The target is a small bacterial protein containing a DUF4242 domain. Its site is a largely hydrophobic patch of β-strands, bordered by loops that carry charged and polar side chains.

Target sequence: MARIYQTRDMGMADIRAALVDHPGEADLCVRRVGSWGLADGDARWYICTNRQDAQVCVWFGSRGMAEVKICFVSDYTQAGWKTAHRLRGRFSR

The binder is a nanobody (VHH), numbered sequentially along its chain rather than by an antibody scheme.

Starting sequence: QLQLVESGGGLVQAGGSMRLSCAASRNINVFSLGWHRQAPGKQRELVAKIGSSSTEYADSVKGRFTISRDNTKNTVYLQMNSLKVEDTAVYYCAAKDLLLGDEYWGQGTQVTVSS

The predicted pose of the binder on its target:
Amino acid sequence: MARIYQTRDMGMADIRAALVDHPGEADLCVRRVGSWGLADGDARWYICTNRQDAQVCVWFGSRGMAEVKICFVSDYTQAGWKTAHRLRGRFSR
Amino acid sequence: QLQLVESGGGLVQAGGSMRLSCAASRNINVFSLGWHRQAPGKQRELVAKIGSSSTEYADSVKGRFTISRDNTKNTVYLQMNSLKVEDTAVYYCAAKDLLLGDEYWGQGTQVTVSS
């Protein structure tokens, strides 16, 4: 289950990410979900507004500073890792 | 909360150029941003929007207007070239938080194109 908090402080981040516009540019395509029952694996995120509720803090910035490129998708079948990546399992703990 | 403040509007002669700016009160890295306009007696319409780098334009402005963003300055721009009287409207900056879904709007800036 991926419970994610956005930090604006890169020093507080567990993971540094960049948003990209298209799935073909991404390492991981993510479906944002509105309930914890749908937040399964690395590719379905529940966005927390409180840091203490989150398992992973993510900073979003430039591609040059990012460890992973993320594209948001609306279709669950498009959600998933697009590449072999060292961060597999890190969003979902 | 995100505040958006537009600037750069005014009066311009048809065929002229104008650049609008939209200053955000904080980091815009997770935002999709855009420009909308509303002419007198008409509904507000999308003019241009920008994701991380991809852009989309209304057919009526394609080839004449260019949207761009500078995340280090928390600013979005609309370069308007070959202006027509039909471009006369109040132009609004808008932003959507791609993580939380919240939308934010500026107060608008008047653009008037005279023949």

The target's strands contribute Q6, L19, I47, F60 and F72 to the site, and its loops contribute R8, V20, D21, H22, R32, T49, G61 and S62. All structures and binding outcomes here come from computation, not from laboratory measurement. Each step edits the parent sequence, meaning the best design so far, and is compared with it.

## Step 1: N29F

Binder N29, in CDR1, hydrogen-bonds to the backbone of target F60. Replacing it with phenylalanine is predicted to strengthen binding, and N29F enters the parent sequence. The hydrogen bond is gone, but the ring lies against target F60, G61 and S62. Covering this stretch is probably worth more than the polar contact it replaces.

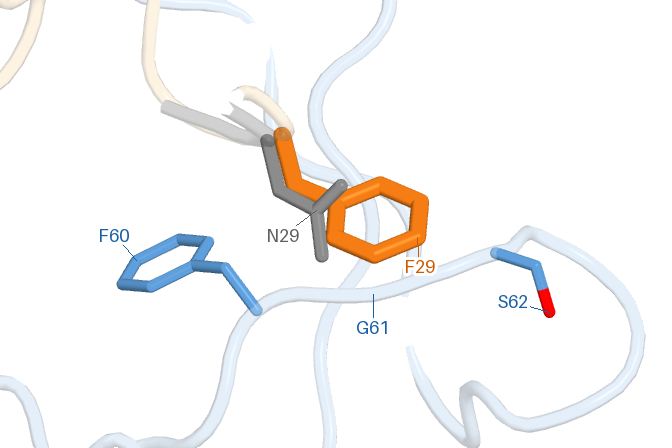
N29F beside target F60, G61 and S62, with the old side chain in gray, the new one in orange and target residues in blue. Dashes in these pictures mark polar contacts in a single prediction; a bond that most other predictions lack is treated as absent in the text.

## Step 2: L98I

In CDR3, L98 rests on target L19 and F72, and the edit swaps it for its isomer, isoleucine. The result is a large predicted loss, so leucine stays. I98 touches the same residues and makes a backbone hydrogen bond to target R32, so the contacts do not explain the loss. The spot may depend on leucine's particular shape.

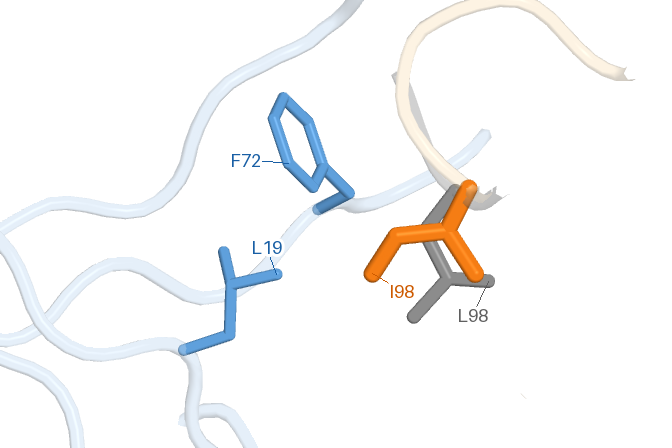
L98I with target L19 and F72.

## Step 3: G51K

This edit puts a lysine at G51 in CDR2, which only grazes target D21. Predicted binding is essentially unchanged, and the edit is not kept. K51 makes little more contact than glycine does, although binder S53 gains a hydrogen bond to target D21. The added side chain probably lies outside the interface.

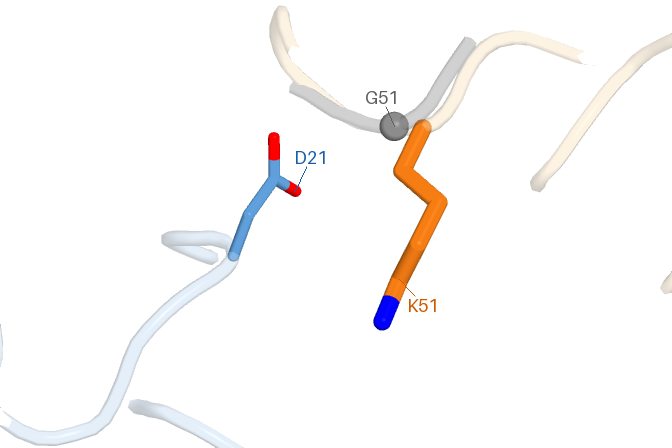
G51K near target D21.

## Step 4: R26E

R26 in CDR1 lies against target R8, placing two positive charges close together. Reversing the binder's charge with glutamate is expected neither to help nor to hurt, and the parent sequence keeps R26. E26 does form a salt bridge with target R8. Charge may count for little here, perhaps because water screens the pair.

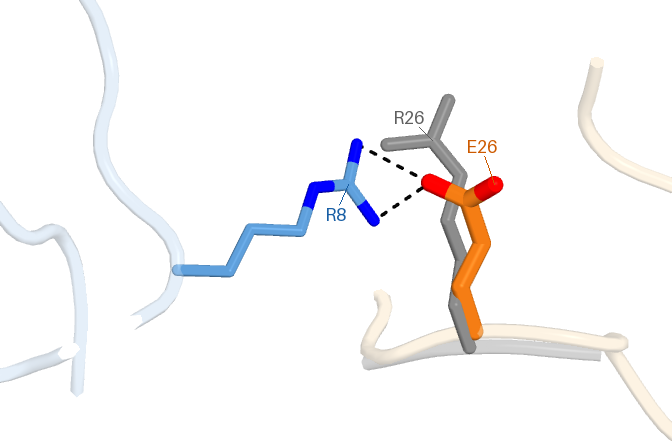
R26E next to target R8.

## Step 5: S52V and L99I

S52 in CDR2 hydrogen-bonds to target D21 through both backbone and side chain, while L99 in CDR3 sits among target Q6, I47, F60 and F72. Changing them to valine and isoleucine is predicted to weaken binding greatly, and neither edit is carried forward.

V52 keeps the backbone bond and touches target L19, V20 and D21. I99 trades target Q6 for L19 and makes a backbone hydrogen bond to target R32, while binder F29 loses contact with target F60. A changed fit on the hydrophobic patch could be responsible, but the effects of the two edits cannot be separated.

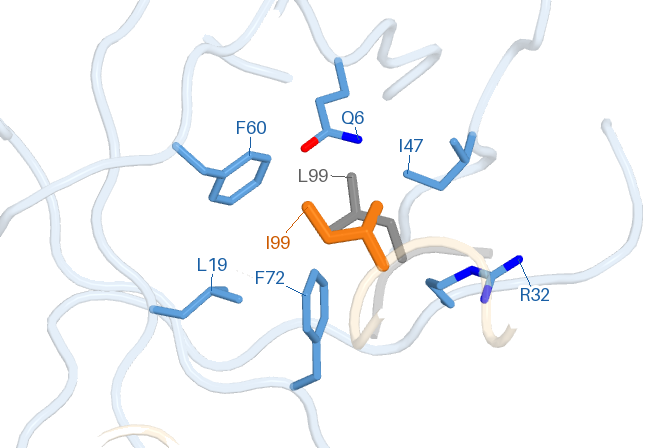
L99I among target Q6, L19, R32, I47, F60 and F72.

## Step 6: V30M

Methionine replaces V30, a CDR1 residue in contact with target L19 and F60. The edit is expected to hurt badly, and valine stays. The variant cannot be placed reliably on the target, so there are no new contacts to interpret. One possibility is that the space suits compact valine and cannot take a longer chain.

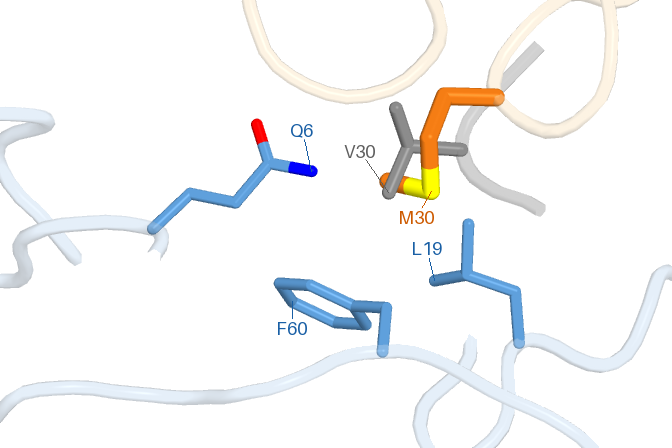
V30M with target Q6, L19 and F60.

## Step 7: S54D

S54 in CDR2 leans on target D21 and hydrogen-bonds to it through backbone and side chain. With aspartate there, the complex is predicted to be about as stable as before, and the parent sequence is unchanged. D54 keeps the backbone bond and brings its negative charge close to that of target D21, but it also touches and hydrogen-bonds to target H22. The new bond may offset the repulsion.

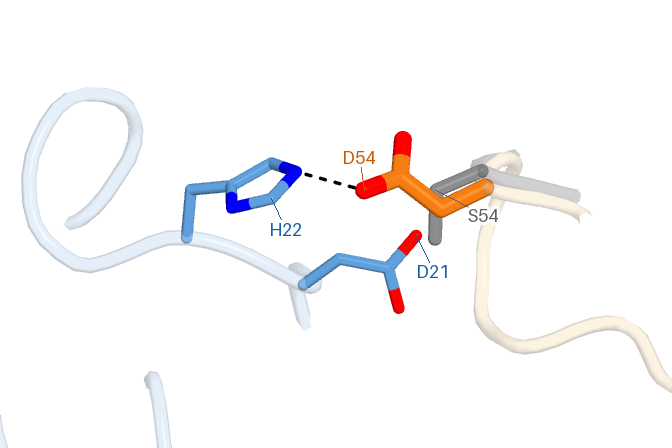
S54D beside target D21 and H22.

## Step 8: S52Y

Here tyrosine takes the place of binder S52, whose backbone and hydroxyl both bond to target D21. A large predicted loss follows, and the edit is dropped. Y52 retains the backbone bond, gives up the side-chain bond and reaches target R63, while binder S53 gains a hydrogen bond to target D21. The rigid ring may be too bulky to settle against the loop around that aspartate.

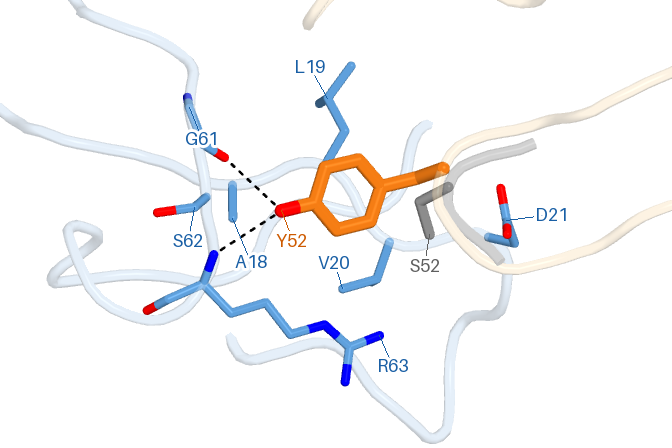
S52Y with target L19, V20, D21, R63 and nearby residues.

## Step 9: L98Y

Binder L98, which contacts target L19 and F72, becomes tyrosine. This is predicted to destabilize the complex, so L98 remains. Y98 keeps both partners and makes a backbone hydrogen bond to target R32, just as I98 does, and again the contacts offer no explanation. Taken together, the two variants suggest that shape matters here as well as hydrophobicity.

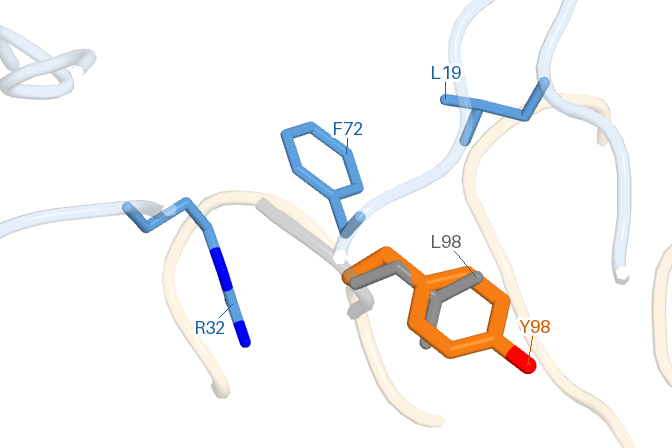
L98Y with target L19, R32 and F72.

## Step 10: L100M

L100 in CDR3 touches target I47 and is changed to methionine. The prediction shows no real difference, and the edit is not adopted. M100 still meets target I47, although neighboring binder L99 loses its own contact with that residue. This position seems able to accept another flexible, nonpolar side chain of similar size.

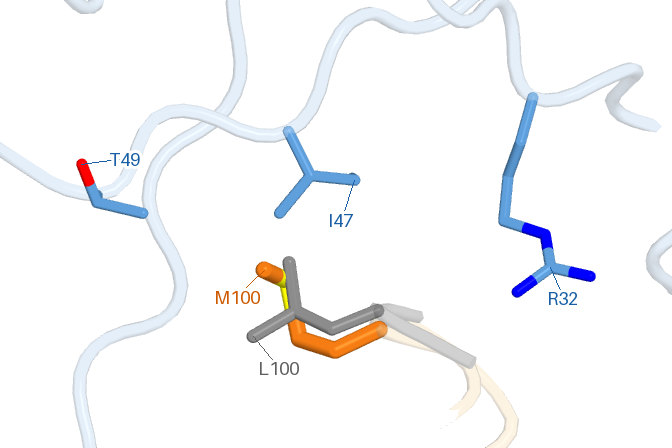
L100M near target R32, I47 and T49.

## Step 11: S52Q

Glutamine replaces binder S52, removing the hydroxyl that bonds to target D21. The edit is expected to help, and it joins the parent sequence. Q52 keeps the backbone bond to target D21 and lies along target L19, V20 and D21, while binder S53 picks up a hydrogen bond to the same aspartate.

A flexible, polar side chain may follow this loop in a way that tyrosine cannot. V52 reaches the same target residues in step 5, but its own effect there is obscured by L99I.

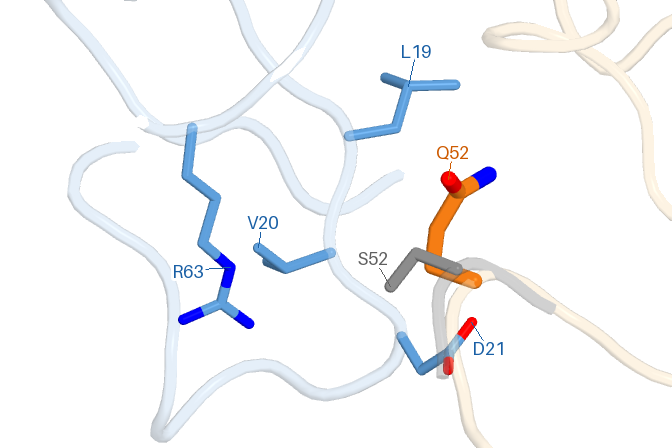
S52Q with target L19, V20, D21 and R63.

## Step 12: F29D and V30T

Two adjacent CDR1 residues become polar. F29, which covers target F60, G61 and S62, changes to aspartate, and V30, which touches target Q6, L19 and F60, changes to threonine. The pair is predicted to weaken binding and is not kept.

D29 only brushes target F60 and G61, and T30 holds on to target L19 and F60 but not Q6. Binder L99 gains a backbone hydrogen bond to target R32. Reduced nonpolar cover around target F60 is a likely cause, though the share of each edit is unknown.

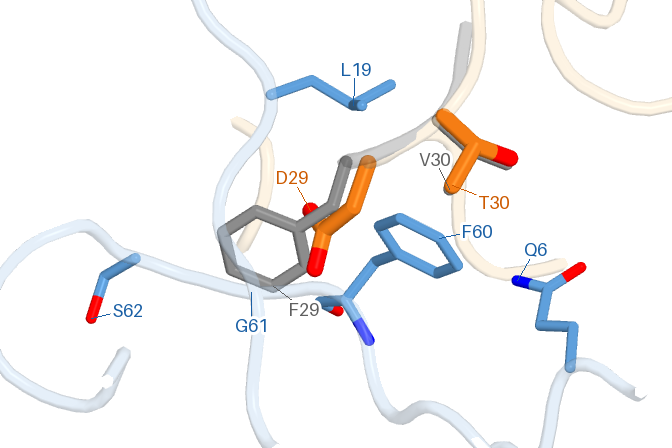
F29D and V30T with target Q6, L19, F60, G61 and S62.

## Step 13: V30P and S53F

Proline replaces binder V30, which sits against target Q6, L19 and F60, and phenylalanine replaces binder S53, which bonds to target D21 through backbone and side chain. Together they are predicted to destabilize the complex severely, and both are discarded. No dependable binding arrangement emerges. Proline could distort CDR1, or the ring could crowd the loop around target D21, and either might be enough.

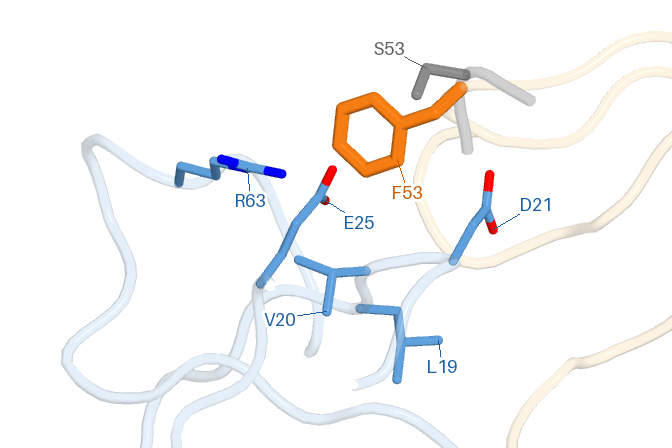
S53F near target L19, V20, D21, E25 and R63.

## Step 14: F29N and S54R

Binder F29, lying over target F60, G61 and S62, returns to asparagine, while binder S54, a hydrogen-bond partner of target D21, becomes arginine. The outcome is a predicted loss, and the parent sequence stands.

N29 again bonds to the backbone of target F60. R54 keeps its backbone bond and contact with target D21, but loses the side-chain bond and forms no salt bridge in its place. Step 1 suggests that removing the ring accounts for at least some of the loss, while the effect of S54R alone is unknown.

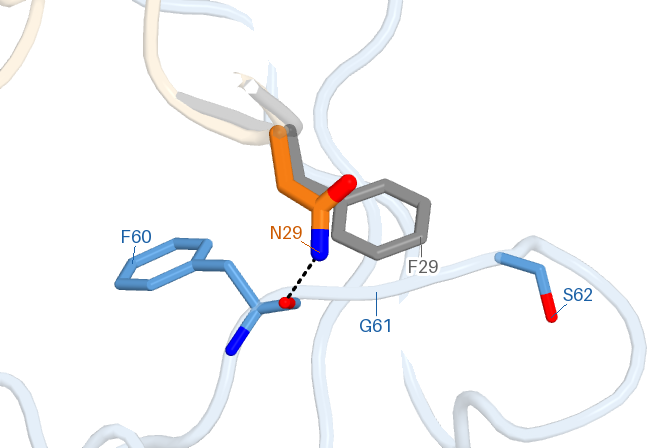
F29N beside target F60, G61 and S62.

## Step 15: F29I and L99F

This step puts isoleucine at binder F29, whose partners are target F60, G61 and S62, and phenylalanine at binder L99, whose partners are target Q6, I47, F60 and F72. The combination is expected to hurt a great deal, so neither edit is retained.

I29 no longer reaches target S62. F99 leaves target F72 and extends to target I4, Y5 and W45, with a backbone hydrogen bond to target R32. The shift hints that the ring does not fit where leucine sits, although F29I may also contribute. Touching more of the target does not guarantee a better fit.

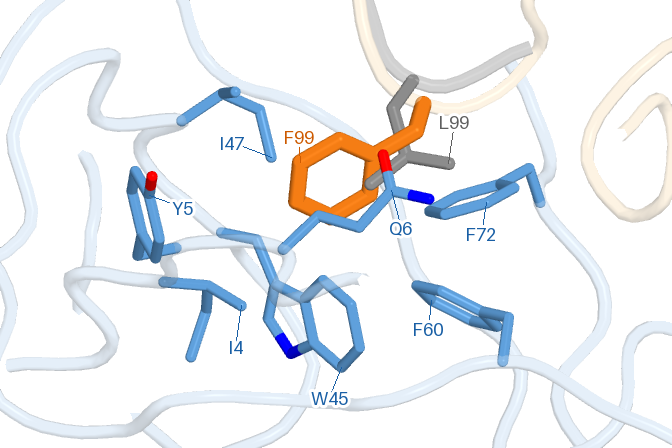
L99F among target I4, Y5, Q6, W45, I47, F60 and F72.

## Step 16: Q52W and S54R

In CDR2, Q52 runs along target L19, V20 and D21, and S54 hydrogen-bonds to target D21. Substituting tryptophan and arginine is predicted to weaken binding sharply, and the parent sequence stays as it is.

Both positions keep their backbone bonds to target D21, but the serine's side-chain bond is lost. W52 touches target L19 and hydrogen-bonds to its backbone, while binder L98 comes away from target L19 and F72. The large ring may push CDR3 off the patch, which would agree with the result for S52Y, but this step does not isolate it.

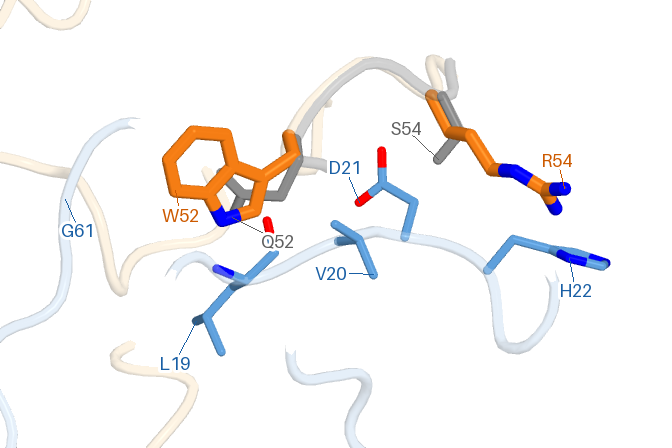
Q52W and S54R with target L19, V20, D21, H22 and G61.

## Step 17: R26Y and G101D

Tyrosine replaces binder R26, which lies against the like-charged target R8, and aspartate replaces G101 in CDR3, which has no consistent target contact. The two edits are predicted to stabilize the complex, and both pass into the parent sequence.

Y26 rests on target R8 without the charge repulsion. D101 forms a salt bridge with target R32, and binder L99 gains a backbone hydrogen bond to that arginine. Either edit or both could be responsible. Since R26E is neutral, relief of the repulsion alone is unlikely to explain the predicted gain.

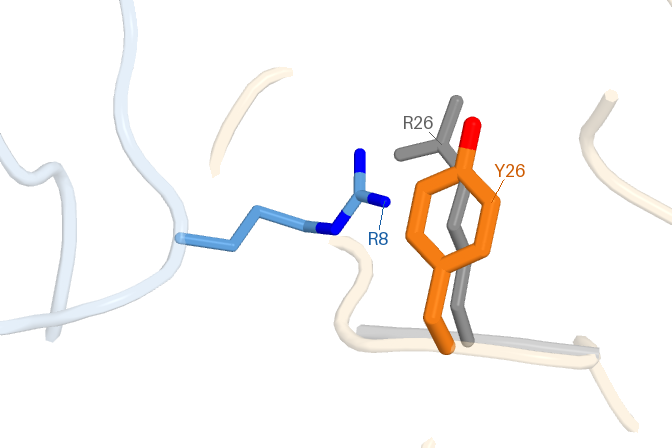
R26Y next to target R8.

## Step 18: L99Y

Binder L99 nestles among target Q6, I47, F60 and F72, with its backbone bonded to target R32. Changing it to tyrosine brings a large predicted loss, and leucine is kept. The modelled complex is too uncertain to show new contacts. A larger ring with a polar hydroxyl probably suits this mostly nonpolar spot poorly, in keeping with the other variants that replace this leucine.

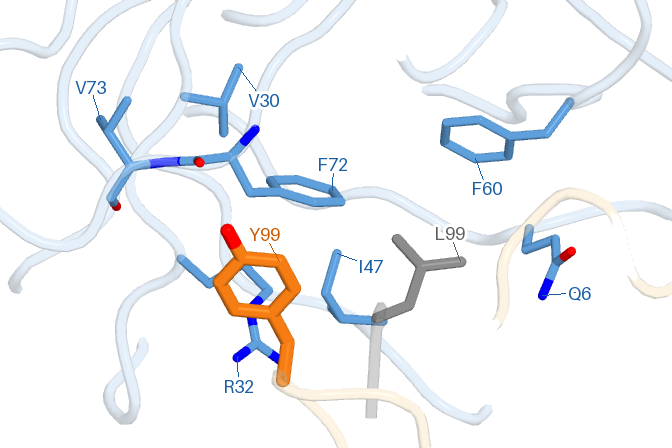
L99Y laid onto the earlier design's pose, with target Q6, R32, I47, F60, F72 and nearby residues.

## The resulting design

The best design overall is the one from step 17, carrying R26Y, N29F, S52Q and G101D. It shows a large predicted gain over the starting sequence, and its interface is modelled with confidence.

Final sequence: QLQLVESGGGLVQAGGSMRLSCAASYNIFVFSLGWHRQAPGKQRELVAKIGQSSTEYADSVKGRFTISRDNTKNTVYLQMNSLKVEDTAVYYCAAKDLLLDDEYWGQGTQVTVSS

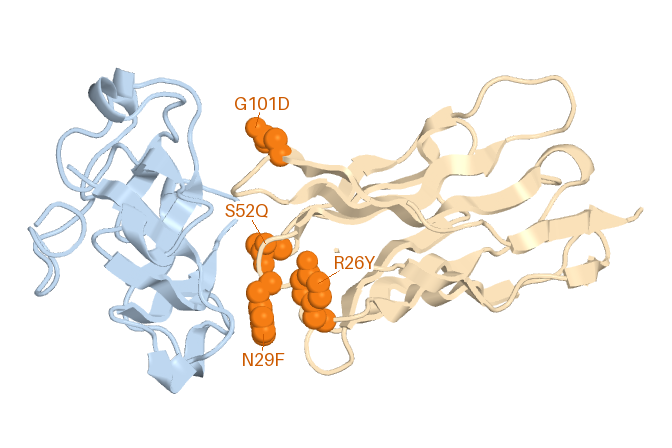
The whole final complex, with the target in pale blue, the binder in pale orange and the side chains that differ from the start as orange spheres.

## What the target wants

On the target's hydrophobic patch of L19, I47, F60 and F72, the predictions favor closely fitting aliphatic side chains: binder V30, L98 and L99. Every variant that alters one of these is a predicted loss, even the conservative L98I. Binder position 100 accepts leucine or methionine, and position 29 does best with phenylalanine over target F60, G61 and S62.

Around the patch, the favored design holds target D21 through the backbone of binder positions 52 to 54, with a flexible glutamine at 52 and serines at 53 and 54. Binder Y26 on target R8 and binder D101 opposite target R32 are favored as a pair. The charge edits R26E, G51K and S54D each bring no predicted benefit.

The predictions argue against bulky rings at binder positions 52, 98 and 99, against lengthening V30 to methionine, and against trading F29 for a small polar residue.